Mutating a minibinder against a DinB-like protein

Target, a DinB-like domain-containing protein from Spirochaetota: MSFYTIKNELELFYDTLYEYEDLILQIPKKIIDYRPDTDSWTIREHIAHTADKELSEYITFISSITIQSTVDNDNFLACRKYDLNNIYNILDQIRKTRSLLYKQIKWINQNEWDSIFIGKTTGLRKPLTVWLDNFSNHGHEHLDYIKRNIKIWYEKNFSA

Starting binder, 91 residues: PLTPEDRDRDLARIVGKLVAAVARTPDAPSIVLDFAQVFEALDNGDDRRAGAYLGLLHNYAREQGYDDIADDFADHAEKYGLILDAEYLGQ

The two are predicted to dock like this:
Amino acid sequence: MSFYTIKNELELFYDTLYEYEDLILQIPKKIIDYRPDTDSWTIREHIAHTADKELSEYITFISSITIQSTVDNDNFLACRKYDLNNIYNILDQIRKTRSLLYKQIKWINQNEWDSIFIGKTTGLRKPLTVWLDNFSNHGHEHLDYIKRNIKIWYEKNFSA
Amino acid sequence: PLTPEDRDRDLARIVGKLVAAVARTPDAPSIVLDFAQVFEALDNGDDRRAGAYLGLLHNYAREQGYDDIADDFADHAEKYGLILDAEYLGQ
């Protein structure tokens, strides 16, 4: 529980965000909306879902640390306010949300991290260290799906 | 003397109050993203833009009846020399 550090936290925020940005800049734009099969998401959908989820998790985080009860926010409405056709605006939301989360966490004394519990009012709550790890793992999960989509597209389009 | 670290810590506290107050409403996402704009402007040294976004948040809090939170924004702006001028963003 207490092996988590500020350094590990910064790595979680930098690594996946920079990889999202780098992948989007490097691939042909037609790959962004490629759907490998009917049960798979496009790259745009993975990035939009990541933006939606992280904003929802930030609101849950703030509500948890202010001691005010909260009901689950309608986070899908929030994410639909940005232009889903402009993938750089979706990435900008991810950057903004993560930057704001970091500014909130950096002022929480590290000896209090295991005593701060994050979660919805009626649900299971997790210590901040566990919550941050889950937050980061979700970002990595969708990055892996994005890489898989790119690989499948090249296999289908360059294997003649 | 007042530092950027003190400014940001004080502002993060006010962020917590407002976001928690509006967490169950459709406004919460826009409020969060406006806060991100304040911090981004401050990080870039663009105090005029920071004060403008802070002005939007102050006006919103006042209009919704969160007068204690609106007072906190006004006090923060005065303490750290920011001009609450949301009209700047409309230009």

The site was a largely helical face of the target, with hydrophobic residues such as Leu55, Tyr58, Ile59, Ile62 and Leu100 alongside the charged Arg95, Lys96 and Lys103. The binder met it with its first two helices. Helix 1 ran from the target's Trp107 and Gln104 to Thr66, while helix 2 crossed from Leu55 to Lys103.

All structures and binding effects described here came from computational prediction, not from experiment. Each trial was compared with the parent, the best design up to that point, beginning with the starting binder.

In the first trial, E40K was predicted to destabilize the complex severely. Glu40, on the binder's helix 2, had formed salt bridges with the target's Arg95 and Lys96, whereas Lys40 only grazed the target's Asp92. The reversal probably replaced attraction with repulsion beside these basic side chains. The parent was kept.

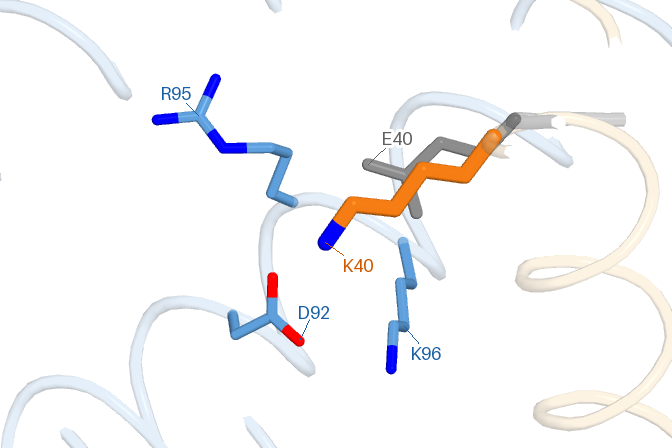
E40K beside the target's Asp92, Arg95 and Lys96, with the old side chain gray, the new one orange and target residues blue. Throughout, dashed lines are the polar contacts of just the one model drawn; the discussion ignores those that don't recur across predictions.

A23M+D27E+A36P was predicted to diminish binding and was dropped. At the end of helix 1, Ala23's backbone hydrogen bond to the target's Asn73 gave way to Met23 packing against Ile59 and Ser63. Neither acid at binder position 27 held a steady contact, and Pro36 touched the target's Lys96 and Leu100 as alanine had. The binder's Asp8 also lost its salt bridge to Lys103. Proline may have strained helix 2, but no single mutation could be blamed.

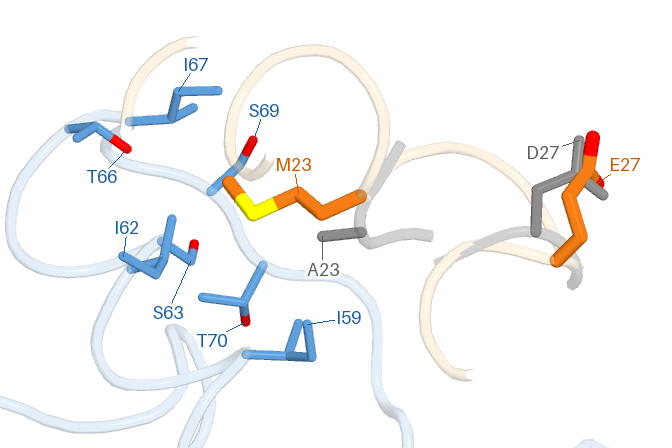
A23M and D27E, with target residues including Ile59, Ile62, Ser63 and Thr66.

F39E was predicted to destabilize the complex. Phe39 of helix 2 had rested against the target's Leu100 and Lys103. Glutamate formed a salt bridge with Lys103 but left Leu100, the binder shifted, and its Asp8 lost its own bridge to that lysine. The new ion pair apparently did not repay the loss of aromatic packing, so phenylalanine stayed.

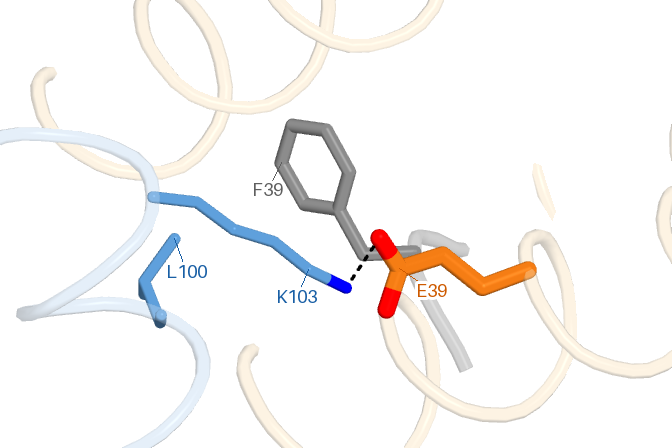
F39E with the target's Leu100 and Lys103.

With V32L, predicted binding diminished. Leucine kept the valine's contacts from helix 2 to the target's Leu55, Tyr58 and Ile59 and also reached Leu100, but the binder's Glu40 lost its salt bridge to Lys96. The extra bulk may have nudged the helix out of place. The mutation was discarded.

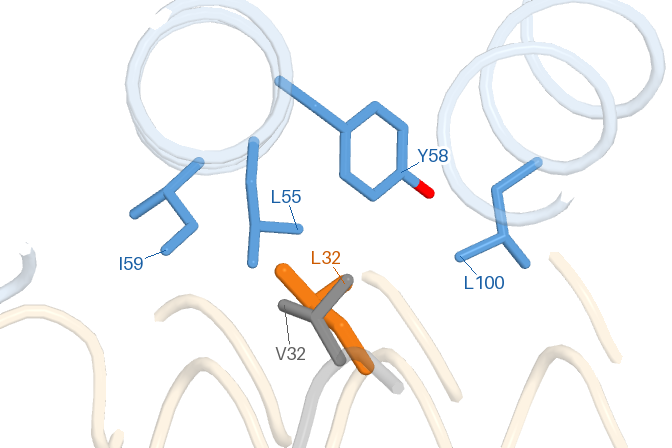
V32L among the target's Leu55, Tyr58, Ile59 and Leu100.

L33I left predicted binding essentially unchanged. Leu33 of helix 2 had lain against the target's Gln93 and Lys96, and isoleucine kept Lys96 while trading Gln93 for Tyr82. An aliphatic side chain of equal size seemed to serve equally well, and the parent stood.

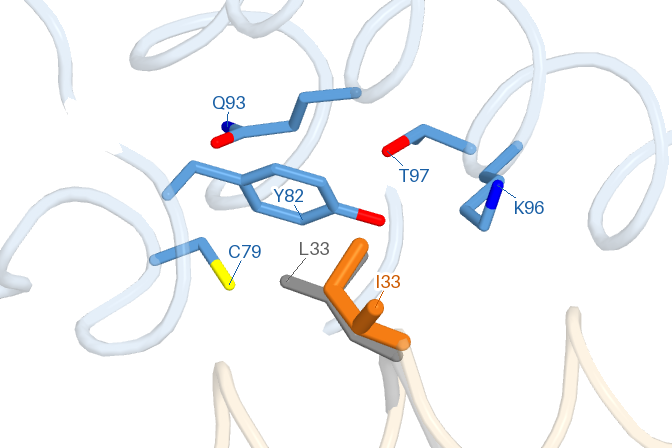
L33I with target residues including Tyr82, Gln93 and Lys96.

A20S likewise made no clear difference to the predicted stability of the complex and was not adopted. Ala20 of helix 1 had packed against the target's Thr66, while serine lightly brushed Ile62, Ser63, Thr66 and Ile67. Its hydroxyl was presumably small enough to fit, but found no hydrogen bond with the target.

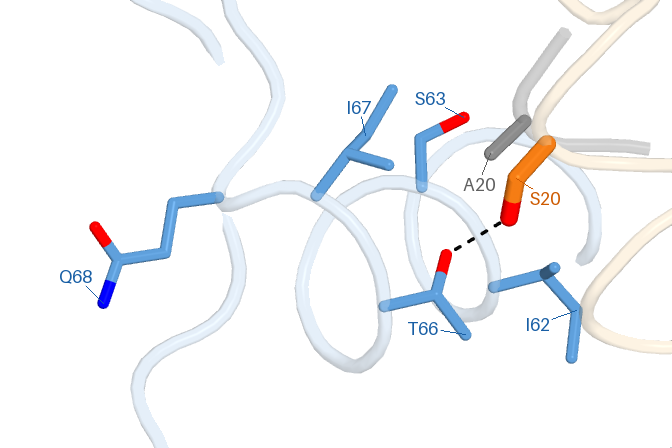
A20S near the target's Ile62, Ser63, Thr66 and Ile67.

R9F+V32P+A36E was predicted to diminish binding sharply, and the binder docked differently. Arg9 of helix 1 had lain on the target's Trp107, but Phe9 met Gln104 instead. Pro32 lost the valine's hydrophobic contacts. Glu36 exchanged alanine's packing against Lys96 and Leu100 for a hydrogen bond to the target's Ser99 and a salt bridge to Lys103. A proline within helix 2 and a charge beside a hydrophobic patch were both plausible causes. All three mutations were dropped.

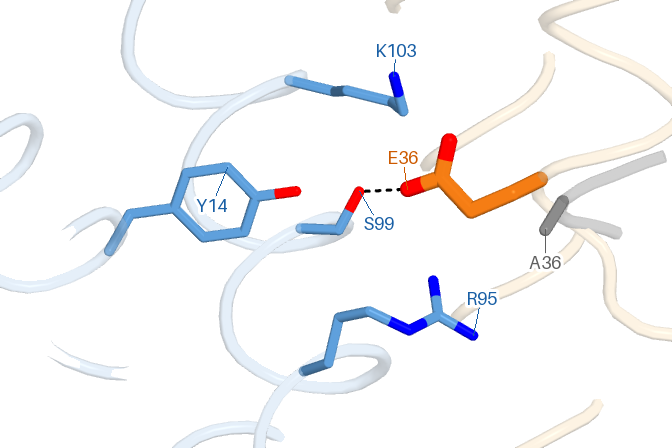
A36E with the target's Tyr14, Arg95, Ser99 and Lys103, the parent superimposed on the variant's pose.

A12H was predicted to boost binding. Ala12 of helix 1 had hydrogen-bonded to the target's Gln104 through its backbone. Histidine also hydrogen-bonded to Gln104 and packed against both it and Trp107, and further along the helix the binder's Lys17, Ala20 and Ala23 gained contacts with Thr66, Ser63 and Val71, respectively. This fuller packing seemingly outweighed the loss of the salt bridge from the binder's Asp8 to Lys103. The variant became the parent.

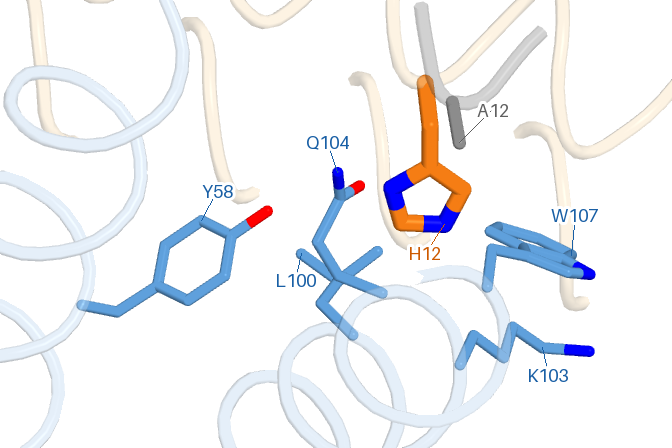
A12H with target residues including Lys103, Gln104 and Trp107.

On this new parent, G16E was predicted to destabilize the complex. Gly16, one helical turn from His12, had only skimmed the target's Ile62 and Thr66. Glutamate packed against Thr66 without making a hydrogen bond, and the binder's Lys17, Val19 and Ala20 lost contacts with Thr66, Ile59 and Ser63, respectively. The longer side chain may have pushed helix 1 away in this setting, and it was not kept.

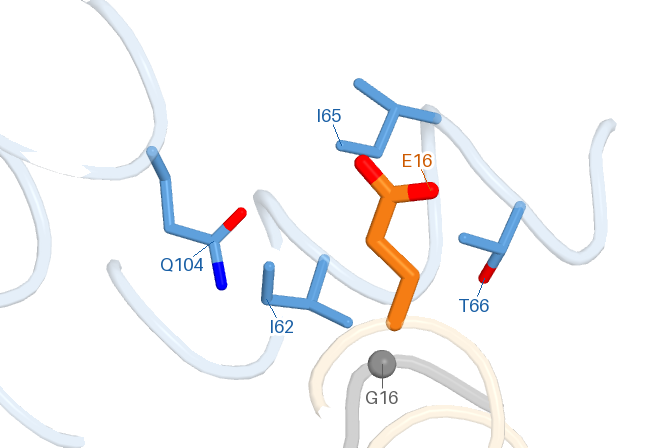
G16E near the target's Ile62, Ile65, Thr66 and Gln104.

Predicted binding also diminished with L33F. In the current parent, Leu33 touched the target's Lys81, Gln93 and Lys96. Phenylalanine gained Leu55 but gave up Lys96, and the binder's Pro29, a turn away, lost Ile59 and Lys81. Since isoleucine had been tolerated, the ring's size or rigidity was the likely problem. Leucine remained.

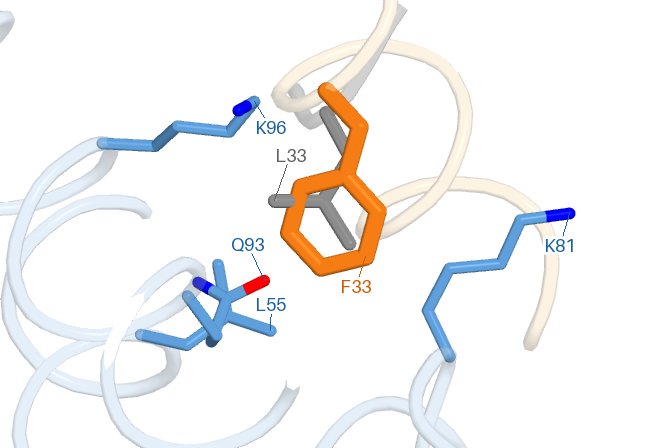
L33F with the target's Leu55, Lys81, Gln93 and Lys96.

H12A+G16E+F39Y was predicted to stabilize the complex. Restoring Ala12 gave up histidine's packing on the target's Gln104 and Trp107, leaving a backbone hydrogen bond to Gln104. Unlike the glycine it replaced, Glu16 packed against the target's Ile65 and hydrogen-bonded to Gln104. Tyr39 preserved phenylalanine's contacts with Leu100 and Lys103, and the binder's Asp8 regained its salt bridge to Lys103.

Glu16 had not reached Gln104 when His12 was present, so the two side chains may have competed for that spot. Tyr39 arrived at the same time, however, and the credit could not be divided. This variant became the parent.

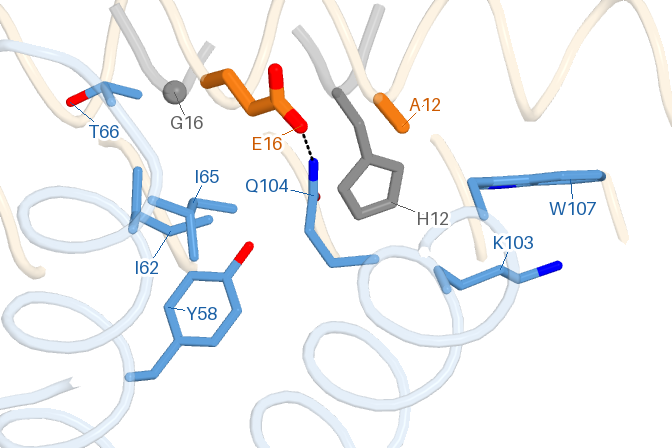
H12A and G16E with target residues including Ile65, Thr66, Gln104 and Trp107.

A large predicted loss of binding followed A20L. Ala20 now sat against the target's Thr66 and Gln68, whereas leucine packed against Ser63. The binder's Glu16 lost its hydrogen bond to Gln104, and its Pro29 lost Ile59 and Lys81. Together with the neutral serine result, this suggested room for only a small side chain. Alanine was retained.

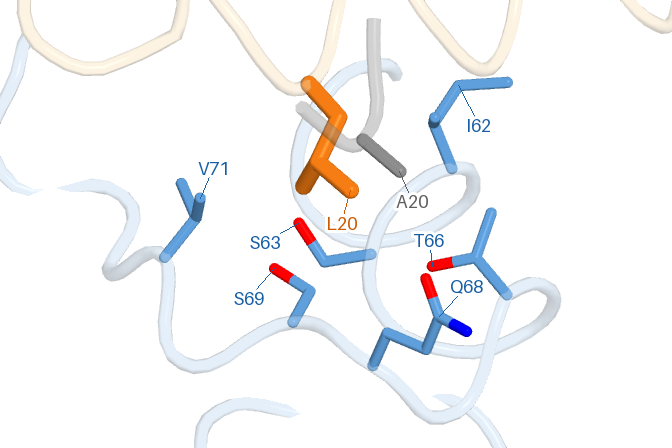
A20L near the target's Ser63, Thr66 and Gln68.

V32A neither boosted nor diminished predicted binding appreciably. In this parent, Val32 touched the target's Leu55 and Tyr58, and alanine kept only Tyr58. Given the earlier leucine result, the position seemed to tolerate shrinking better than growing. The parent was unchanged.

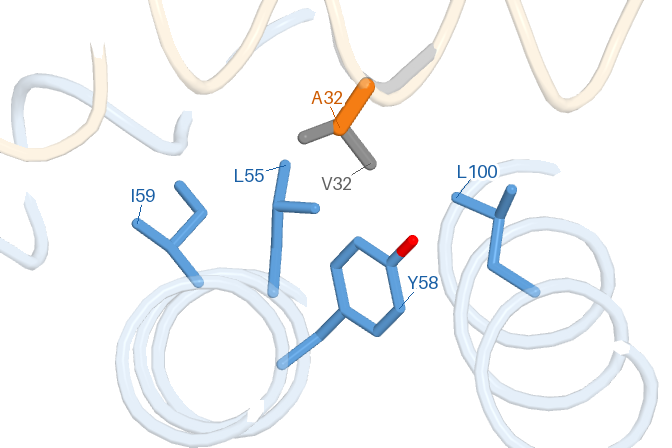
V32A among the target's Leu55, Tyr58, Ile59 and Leu100.

R9E was predicted to destabilize the complex and was set aside. Glutamate lay against the target's Trp107, as arginine had. On helix 2, the binder's Pro29 and Leu33 lost some packing, while its Ser30 and Val32 gained contacts. Arginine can form a cation–π interaction with tryptophan and glutamate cannot, but the contacts alone did not explain the result.

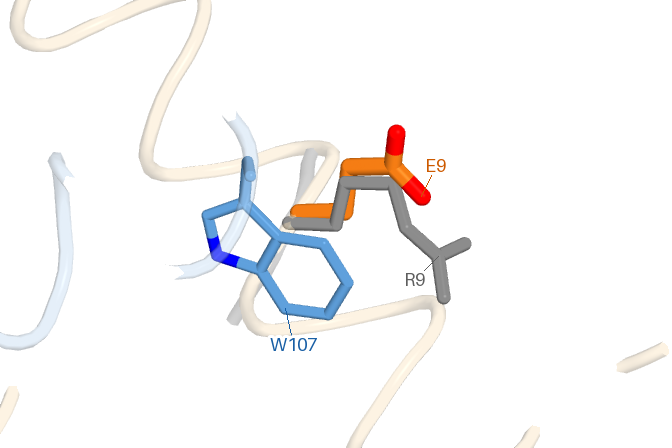
R9E beside the target's Trp107.

E5A+A20M+S30T was predicted to diminish binding substantially, so the parent stayed. Ala5 of helix 1 still touched the target's Trp107, as Glu5 had, and Thr30 of helix 2 lost serine's faint contact with Lys81. Met20 packed against the target's Ile62, Ser63 and Thr66 in place of alanine's Thr66 and Gln68. Crowding at position 20 would fit the leucine result, although methionine was never tried alone.

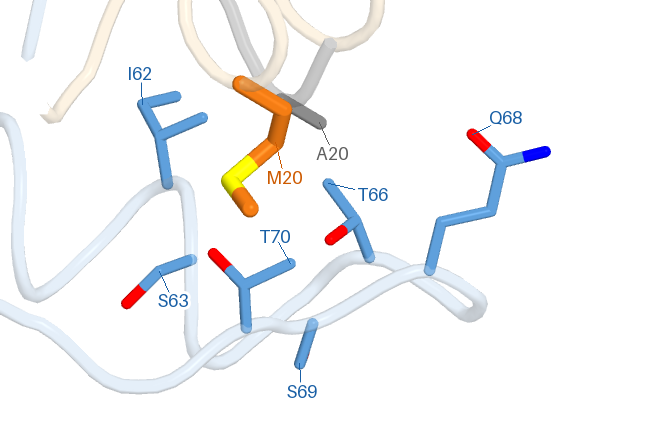
A20M with target residues including Ile62, Ser63, Thr66 and Gln68.

The best design overall came from the H12A+G16E+F39Y trial. Because position 12 had returned to alanine, it differed from the start only by G16E+F39Y. Its interface was modelled with confidence, and it was predicted to bind far better than the starting binder.

Final binder: PLTPEDRDRDLARIVEKLVAAVARTPDAPSIVLDFAQVYEALDNGDDRRAGAYLGLLHNYAREQGYDDIADDFADHAEKYGLILDAEYLGQ

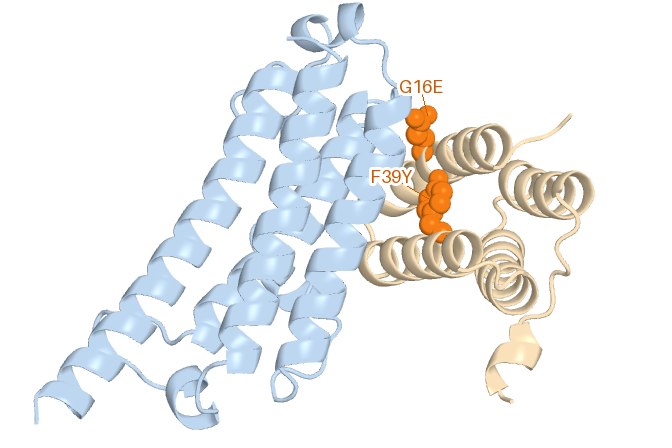
The final complex, with the target pale blue, the binder pale orange and the side chains that differ from the start as orange spheres.

On the binder's helix 2, the predictions favored an acid at position 40, facing the target's Lys96, and an aromatic ring at 39, against Leu100 and Lys103. They also favored valine or alanine at 32, near the target's Tyr58, and leucine or isoleucine at 33. The binder's Pro29 and Ala36 completed this packing, while its Asp8 and Asp43 paired with the target's Lys103.

On helix 1, the predictions favored arginine over glutamate at position 9, against the target's Trp107, and a small residue at 20, by Thr66. The target's Gln104 appeared to suit one side-chain partner from the binder: either His12, or Glu16 in the company of Ala12 and Tyr39, the arrangement that fared better.

The predictions disfavored lysine at binder position 40, glutamate at 39, added bulk at 20, 32 or 33, and His12 together with Glu16. Prolines at 32 and 36 were also suspect, although they appeared only in combination with other mutations.